A binder at this site on a bacterial glutathione S-transferase had to suit a surface where charged and nonpolar groups lay side by side. Strands presented lysines close to a glutamate, a helical stretch added further acidic side chains, and a loop carried a leucine next to an aspartate. Covering the hydrocarbon therefore also meant approaching charges, which are costly to take out of water without a partner. The binder was a nanobody of 117 residues. However plausible they may seem, all structures and binding effects described here were computed, not measured.

Target sequence: MKLKFIYGDIPFWRAEVGRLALYFGNIDFEDIRITRDEFSYLKEHGKLLDGTSIPFHQIPCLIVDDVSIAQTGAIARFCGKLSGLYPENDSLEAAKIDQFIDFVTDLNVLFSGTNNISDQTQKISARKELVEGALKRKLAMLENCLSENLTWAVSRKISIADIAIWRLIGWFTAGVIDGFPKDMIASLPKLRRLCVAVDKHEKIQSWIQKTYPANYPRGNY

Starting nanobody: QVQLQESGGGLVEAGGSLRLSCLGSGLTVPLRVTGWFRQAPGKEREFVASIWSKTGDTNYADSVKGRFTISRDNAKNTVYLQMSSLKPEDTAVYYCAGVDSTEGIVWGQGTQVTVSS

Predicted structure:
Amino acid sequence: MKLKFIYGDIPFWRAEVGRLALYFGNIDFEDIRITRDEFSYLKEHGKLLDGTSIPFHQIPCLIVDDVSIAQTGAIARFCGKLSGLYPENDSLEAAKIDQFIDFVTDLNVLFSGTNNISDQTQKISARKELVEGALKRKLAMLENCLSENLTWAVSRKISIADIAIWRLIGWFTAGVIDGFPKDMIASLPKLRRLCVAVDKHEKIQSWIQKTYPANYPRGNY
Amino acid sequence: QVQLQESGGGLVEAGGSLRLSCLGSGLTVPLRVTGWFRQAPGKEREFVASIWSKTGDTNYADSVKGRFTISRDNAKNTVYLQMSSLKPEDTAVYYCAGVDSTEGIVWGQGTQVTVSS
Repeated sequence: MKLKFIYGDIPFWRAEVGRLALYFGNIDFEDIRITRDEFSYLKEHGKLLDGTSIPFHQIPCLIVDDVSIAQTGAIARFCGKLSGLYPENDSLEAAKIDQFIDFVTDLNVLFSGTNNISDQTQKISARKELVEGALKRKLAMLENCLSENLTWAVSRKISIADIAIWRLIGWFTAGVIDGFPKDMIASLPKLRRLCVAVDKHEKIQSWIQKTYPANYPRGNY
Repeated sequence: QVQLQESGGGLVEAGGSLRLSCLGSGLTVPLRVTGWFRQAPGKEREFVASIWSKTGDTNYADSVKGRFTISRDNAKNTVYLQMSSLKPEDTAVYYCAGVDSTEGIVWGQGTQVTVSS
């Protein structure tokens, strides 16, 4: 099985859950980081320059031999099955993981709605309102779903749910989004504990050391 | 500046063979992927074949599978398209393109291939 992972050269963004899932399982893959020009070509033609079709004209995309798989949740689940970070034979545990993957996607869509605001002052104001309003409420709901007694979101073993939560929260709290304060999860101790546990994991640290720019802003937990 | 130059086009009878060459100049490292495309009159440019420099992995359009072969000579910075069993439907301007890490996608100027019946 040949794996090509197609995305930009951007830490913490939407490909990281899938990339890290493969890395956790020591699964070889080609980590293809496309240029802006290649992305523009893909958006227009729905293909990479090598003729590979890209579903929905969007990245990340995982190519499994000659089959293209899009959507971050689908990619994460596929990679998680290969690496043991997503169950093959436990539909209830899978559903518990899925609800976190899908909820993280909902949060990303909620944030992405602010990208359509062209005026920078209005965009920052909308993001501040989001942090104090709808996003605050949804992060509290996420907090309430986390266990007092487990390190990880679903079971005693790390899963793609944990990586997905860490990826999103790390990006939100890194100080790289105007209008998003670094301390926005200060009142959410279970969420903070989860993010610290993922961030300190030796596979996560190794991946960051290998692939992130020096001194790249990290999440604040 | 990275430049790509095609050569080897011409007129050939149906059933015949041609070899196209794509010479890269201004390269500091091999292009990550190089491909051949073609454009017939009144049609959009279409993918023909590609080769990845690191793995040697190839891909082909269905219309040319089993008839065309892409290959690479890294020492000469040249990618070849060996075309055999040519059909009138293969008549087009053939372009090579590649991906450079700094300049993005680079296109050649094209070479005409005409297949007579």

Residues were numbered sequentially along each chain, not by an antibody scheme. In the starting model, target Leu49 lay against nanobody Phe37, Ala97, Val99 and Ile105. Its neighbour Asp50 touched nanobody Val33 and Phe47 and formed hydrogen bonds with Ser50, Trp52 and Asn59 of CDR2. Nanobody Arg32 made a salt bridge with target Glu38, and nanobody Asp57 did so with target Lys2 and Lys4. Each mutant was built on the running best, initially this design, and compared with it.

G98M, in CDR3, was predicted to be very harmful. The original glycine only grazed target Leu49, and with methionine there the nanobody could not be placed reliably on the target. Although methionine is a reasonable chemical partner for leucine, this position may have lacked room for a side chain.

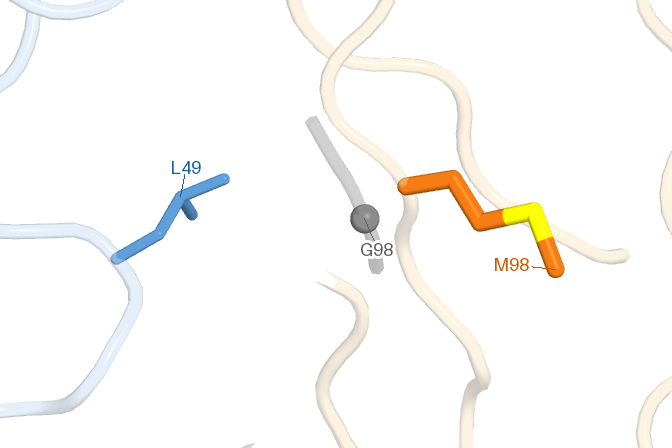
G98M is shown near target Leu49, with the old side chain gray, the new one orange and target residues blue, as in all close-ups. Dashes in these pictures mark polar contacts in a single prediction; the description keeps to bonds found in a majority of the models.

A large penalty was also predicted for G98E. The glycine's marginal contact with target Leu49 gave way to an uncertain binding arrangement. Since charged and nonpolar replacements fared alike, the added bulk or the loss of glycine's backbone freedom seemed a likelier cause than charge alone.

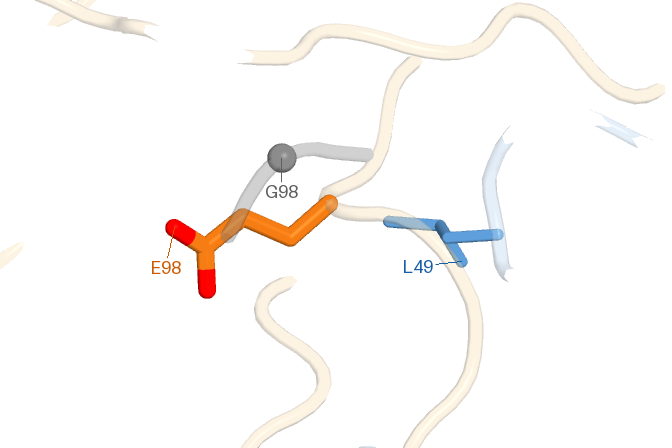
The G98E mutant is laid onto the earlier design's pose, with target Leu49 drawn.

D57A, in CDR2, was predicted to be harmful. The aspartate had paired with target Lys2 and Lys4, while also lying near the like charge of target Glu30. Alanine kept no consistent contact with the target. Relief from any repulsion apparently did not make up for leaving this patch without a partner.

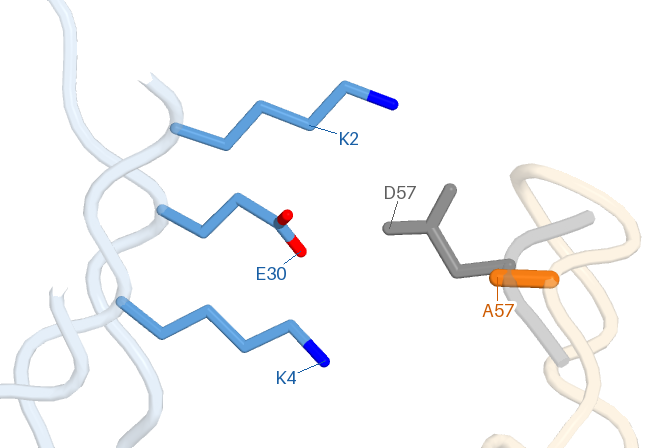
D57A is shown with target Lys2, Lys4 and Glu30.

The CDR2 substitution N59Y was predicted to be strongly harmful. Asparagine had formed a hydrogen bond with the backbone of target Asp50, whereas the tyrosine mutant yielded no trustworthy model of the complex. Tyrosine can also donate a hydrogen bond, but its hydroxyl lies beyond a rigid ring, probably too far out to serve the same backbone group.

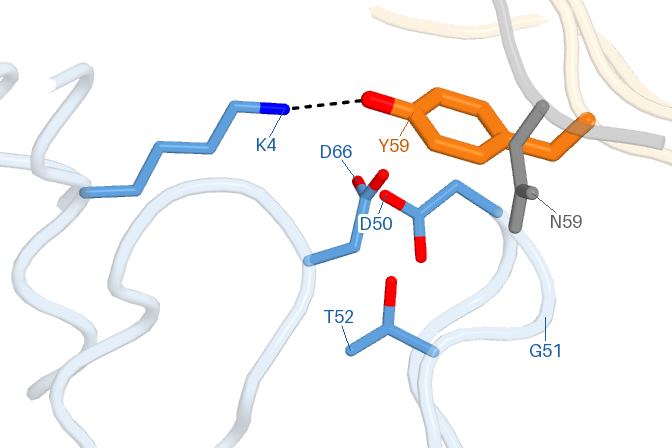
N59Y is shown with target Lys4, Asp50, Gly51, Thr52 and Asp66.

For I105Y, in CDR3, the predicted effect was severely harmful. Isoleucine had nestled among target Asp37, Glu38, Tyr41 and Leu49, with its backbone hydrogen-bonded to Asp37. With tyrosine, the position of the nanobody became uncertain. A long, flat ring may have been a poor fit for a space that suited a compact, branched hydrocarbon.

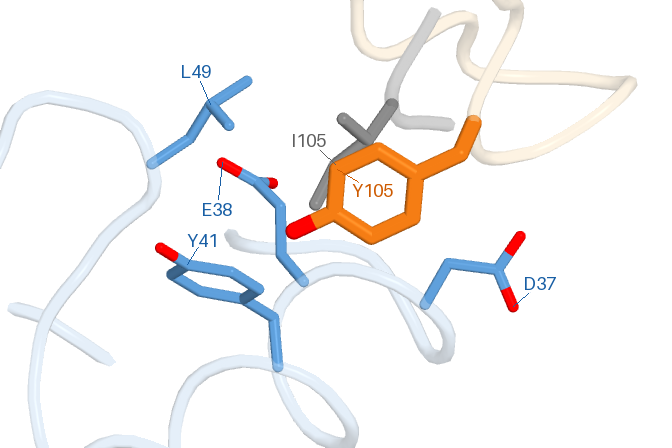
I105Y is shown with target Asp37, Glu38, Tyr41 and Leu49.

S50Y, in CDR2, was predicted to do considerable harm. The nanobody's serine had rested against target Asp50 and hydrogen-bonded to its backbone, and no dependable complex emerged once it was replaced. Tyrosine retained a hydroxyl, but its ring probably could not be accommodated so close to the target loop.

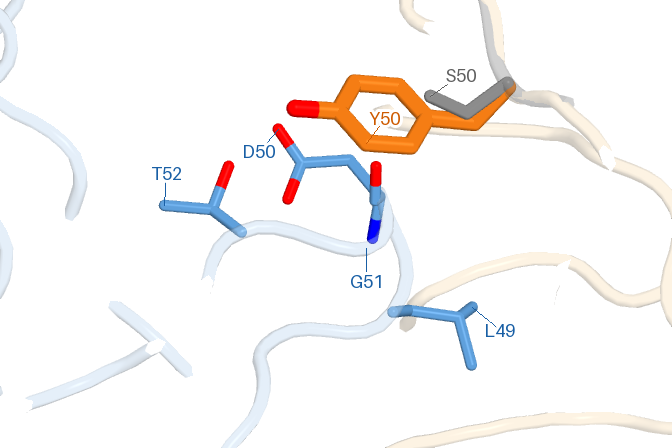
The S50Y mutant is laid onto the earlier design's pose, with target Leu49, Asp50, Gly51 and Thr52 drawn.

The prediction for S50D was likewise very harmful. In place of serine's hydrogen bond to the target backbone, there was no well-defined binding mode. Aspartate is normally unable to donate a hydrogen bond through its side chain, and it would have brought a negative charge up to target Asp50. Taken with the tyrosine result, this suggested a need for a small, neutral, polar group.

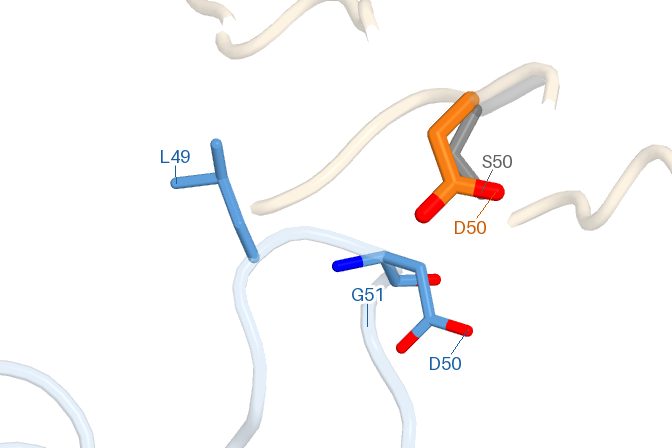
The S50D mutant is laid onto the earlier design's pose, with target Leu49, Asp50 and Gly51 drawn.

I105Q was predicted to be highly harmful. The isoleucine's contacts with the target helix and Leu49 could not be traced to any reliable counterpart in the mutant. Glutamine is similar in volume but unbranched and polar, so both replacements at this position pointed to a preference for isoleucine's shape and nonpolar character.

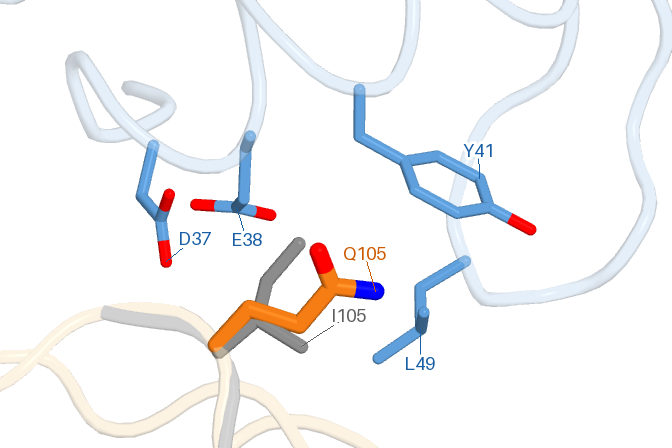
The I105Q mutant is laid onto the earlier design's pose, with target Asp37, Glu38, Tyr41 and Leu49 drawn.

With G98P, the prediction was again very harmful. Glycine had scarcely reached target Leu49, yet the proline mutant had no convincing placement. Proline adds bulk, restricts the backbone and removes an amide hydrogen. The results at this position suggested that glycine mattered mainly for the shape of CDR3, perhaps by positioning its neighbours Ala97 and Val99.

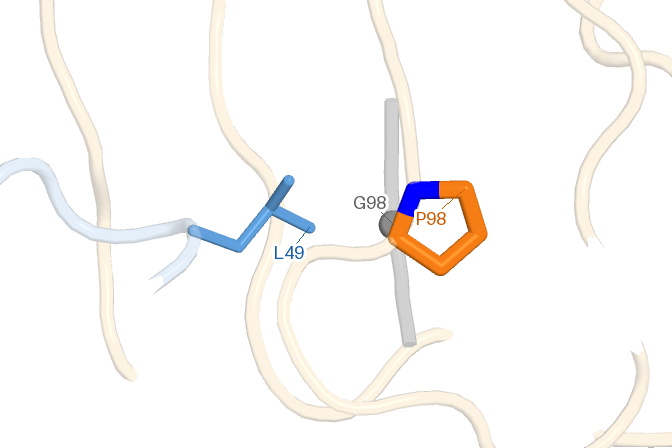
The G98P mutant is laid onto the earlier design's pose, with target Leu49 drawn.

N59S was predicted to be harmful. The asparagine's hydrogen bond to the backbone of target Asp50 was reduced to a faint contact, and nanobody Val33 also lost its packing against that residue. Serine was presumably too short where tyrosine had been too large, which made reach appear as important as polarity.

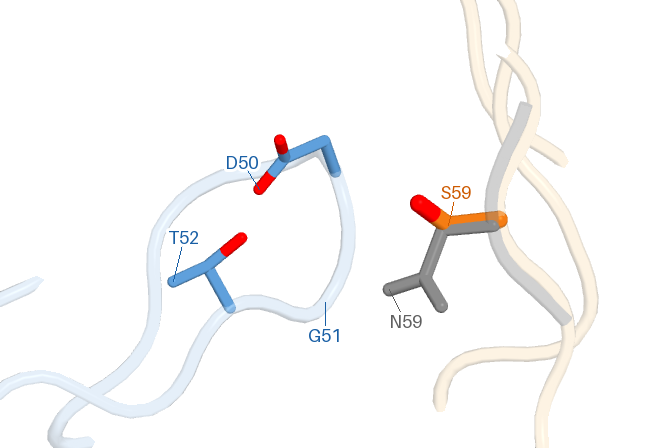
N59S is shown with target Asp50, Gly51 and Thr52.

The chemically conservative V99L, in CDR3, was predicted to be very harmful. Valine had fitted against target Glu38 and Leu49, but the leucine mutant could not be modelled on the target with confidence. An extra carbon and a branch point farther from the backbone may have been enough to upset a snug fit.

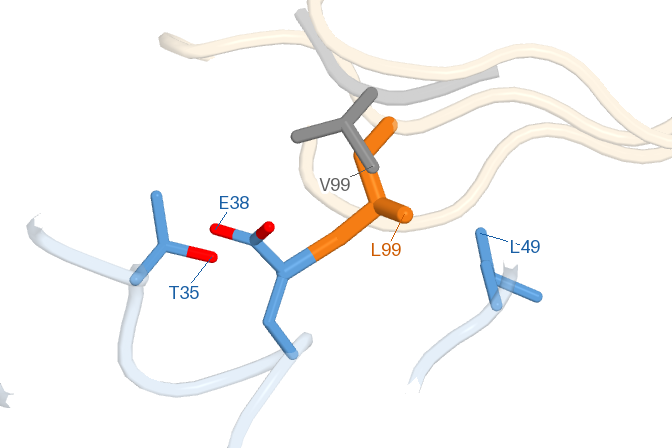
V99L is shown with target Thr35, Glu38 and Leu49.

T55R, in CDR2, was predicted to be harmless, with no clear gain, and was not carried forward. Threonine had only brushed target Glu30, whereas arginine formed salt bridges with target Asp28 and Glu30. These new contacts did not translate into an advantage, possibly because exposed ion pairs return little after the costs of shedding water and ordering a long side chain.

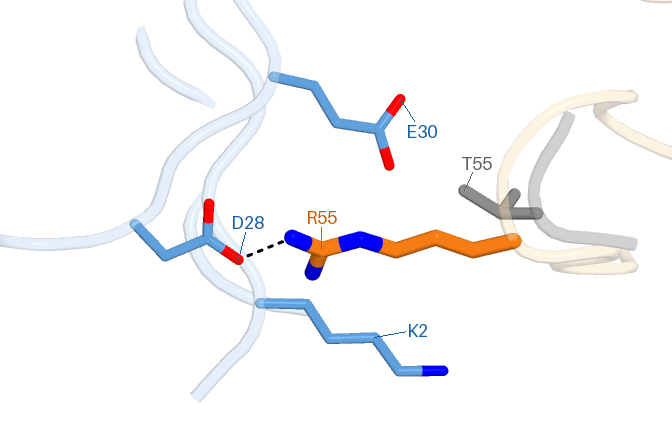
T55R is shown with target Lys2, Asp28 and Glu30.

Substantial harm was predicted for A97L, at the base of CDR3. The alanine methyl had lain against target Leu49, and enlarging it left the binding geometry unresolved. As at position 99, additional hydrocarbon probably crowded a space that was already filled.

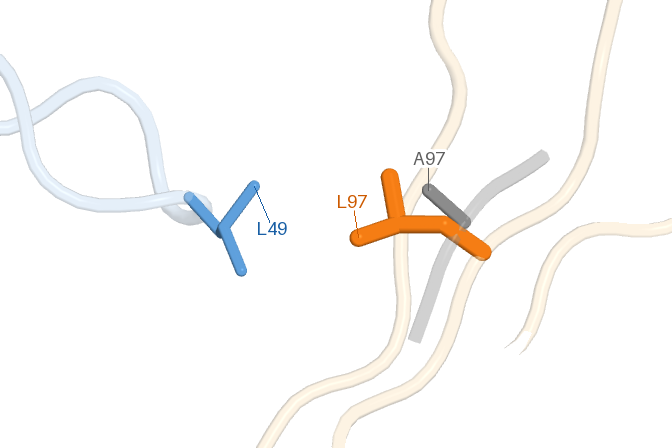
A97L is shown with target Leu49.

D57W was predicted to be helpful, and this mutant became the running best. The aspartate's salt bridges to target Lys2 and Lys4 were lost, as was its like-charge approach to Glu30, and tryptophan instead lay against all of these residues. Elsewhere, nanobody Trp52 gained contact with target Lys4, and nanobody Lys54 came to rest against target Glu30 in a salt bridge. Lysine and glutamate have hydrocarbon stems that a broad ring can cover while their charged tips stay solvated. Because alanine had also removed the charge but was harmful, the benefit probably depended on this added coverage and the accompanying contacts.

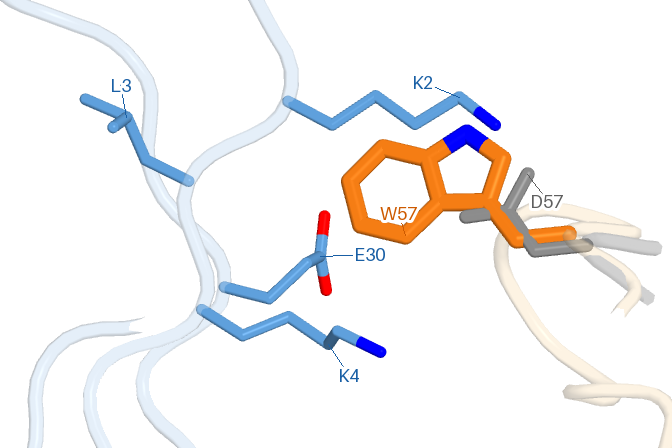
D57W is shown with target Lys2, Leu3, Lys4 and Glu30.

W52Y, made in CDR2 of the D57W mutant, was predicted to be helpful and was retained in the running best. Tyrosine, like the tryptophan before it, lay against target Lys4, Ile32 and Asp50 and hydrogen-bonded to Asp50. The contacts therefore did not explain the gain. The smaller ring may have fitted better beside nanobody Trp57, or its hydroxyl may have offered better bonding geometry.

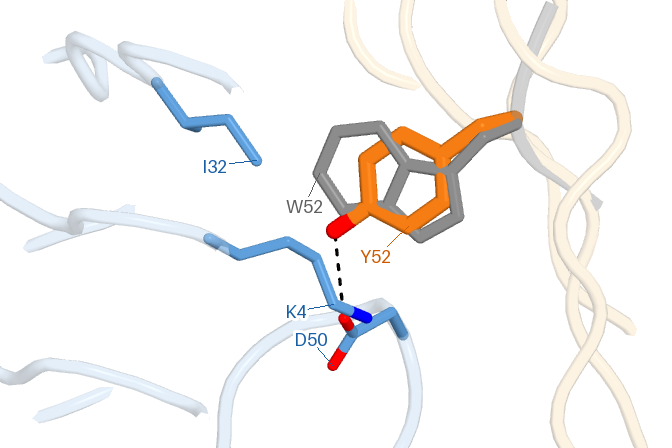
W52Y is shown with target Lys4, Ile32 and Asp50.

The best design overall was W52Y+D57W, which had a confidently modelled interface and was predicted to be far better than the starting nanobody.

Final nanobody: QVQLQESGGGLVEAGGSLRLSCLGSGLTVPLRVTGWFRQAPGKEREFVASIYSKTGWTNYADSVKGRFTISRDNAKNTVYLQMSSLKPEDTAVYYCAGVDSTEGIVWGQGTQVTVSS

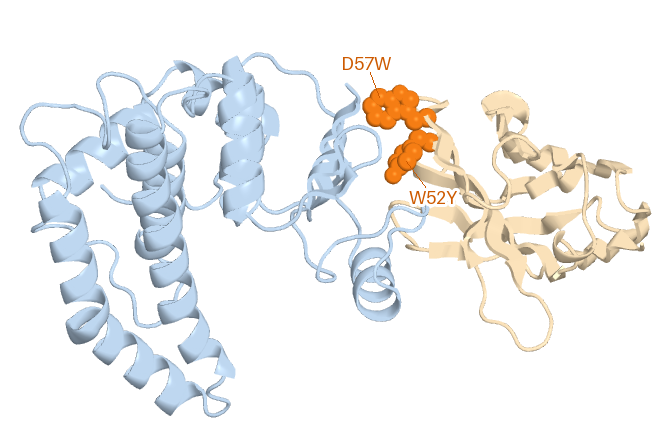
The whole final complex is shown with the target pale blue, the nanobody pale orange and the side chains that differ from the start as orange spheres.

The predictions favored a binder that closely fitted the target's Leu49 and Asp50 loop. Around Leu49 and the adjoining helix, they favored compact, branched hydrocarbons at nanobody Val99 and Ile105, with glycine at 98. Alanine was preferred to leucine at 97, although its contact with Leu49 was not evident in the final model. The backbone of target Asp50 was best served by neutral polar side chains of the appropriate length, nanobody Ser50 and Asn59. Nanobody Arg32, Val33, Phe37 and Phe47 also contributed contacts but were never varied.

Over the target's strands, the predictions favored aromatic rings: tryptophan at nanobody position 57 to cover Lys2, Lys4 and Glu30, and, alongside it, tyrosine at 52 to span Lys4 and Ile32 while hydrogen-bonding to Asp50. They weighed against added bulk around the target loop, an acidic group facing Asp50, a polar replacement for nanobody Ile105, and shortening nanobody positions 57 or 59 until contact faded. Extra salt bridges from position 55 brought no clear predicted benefit.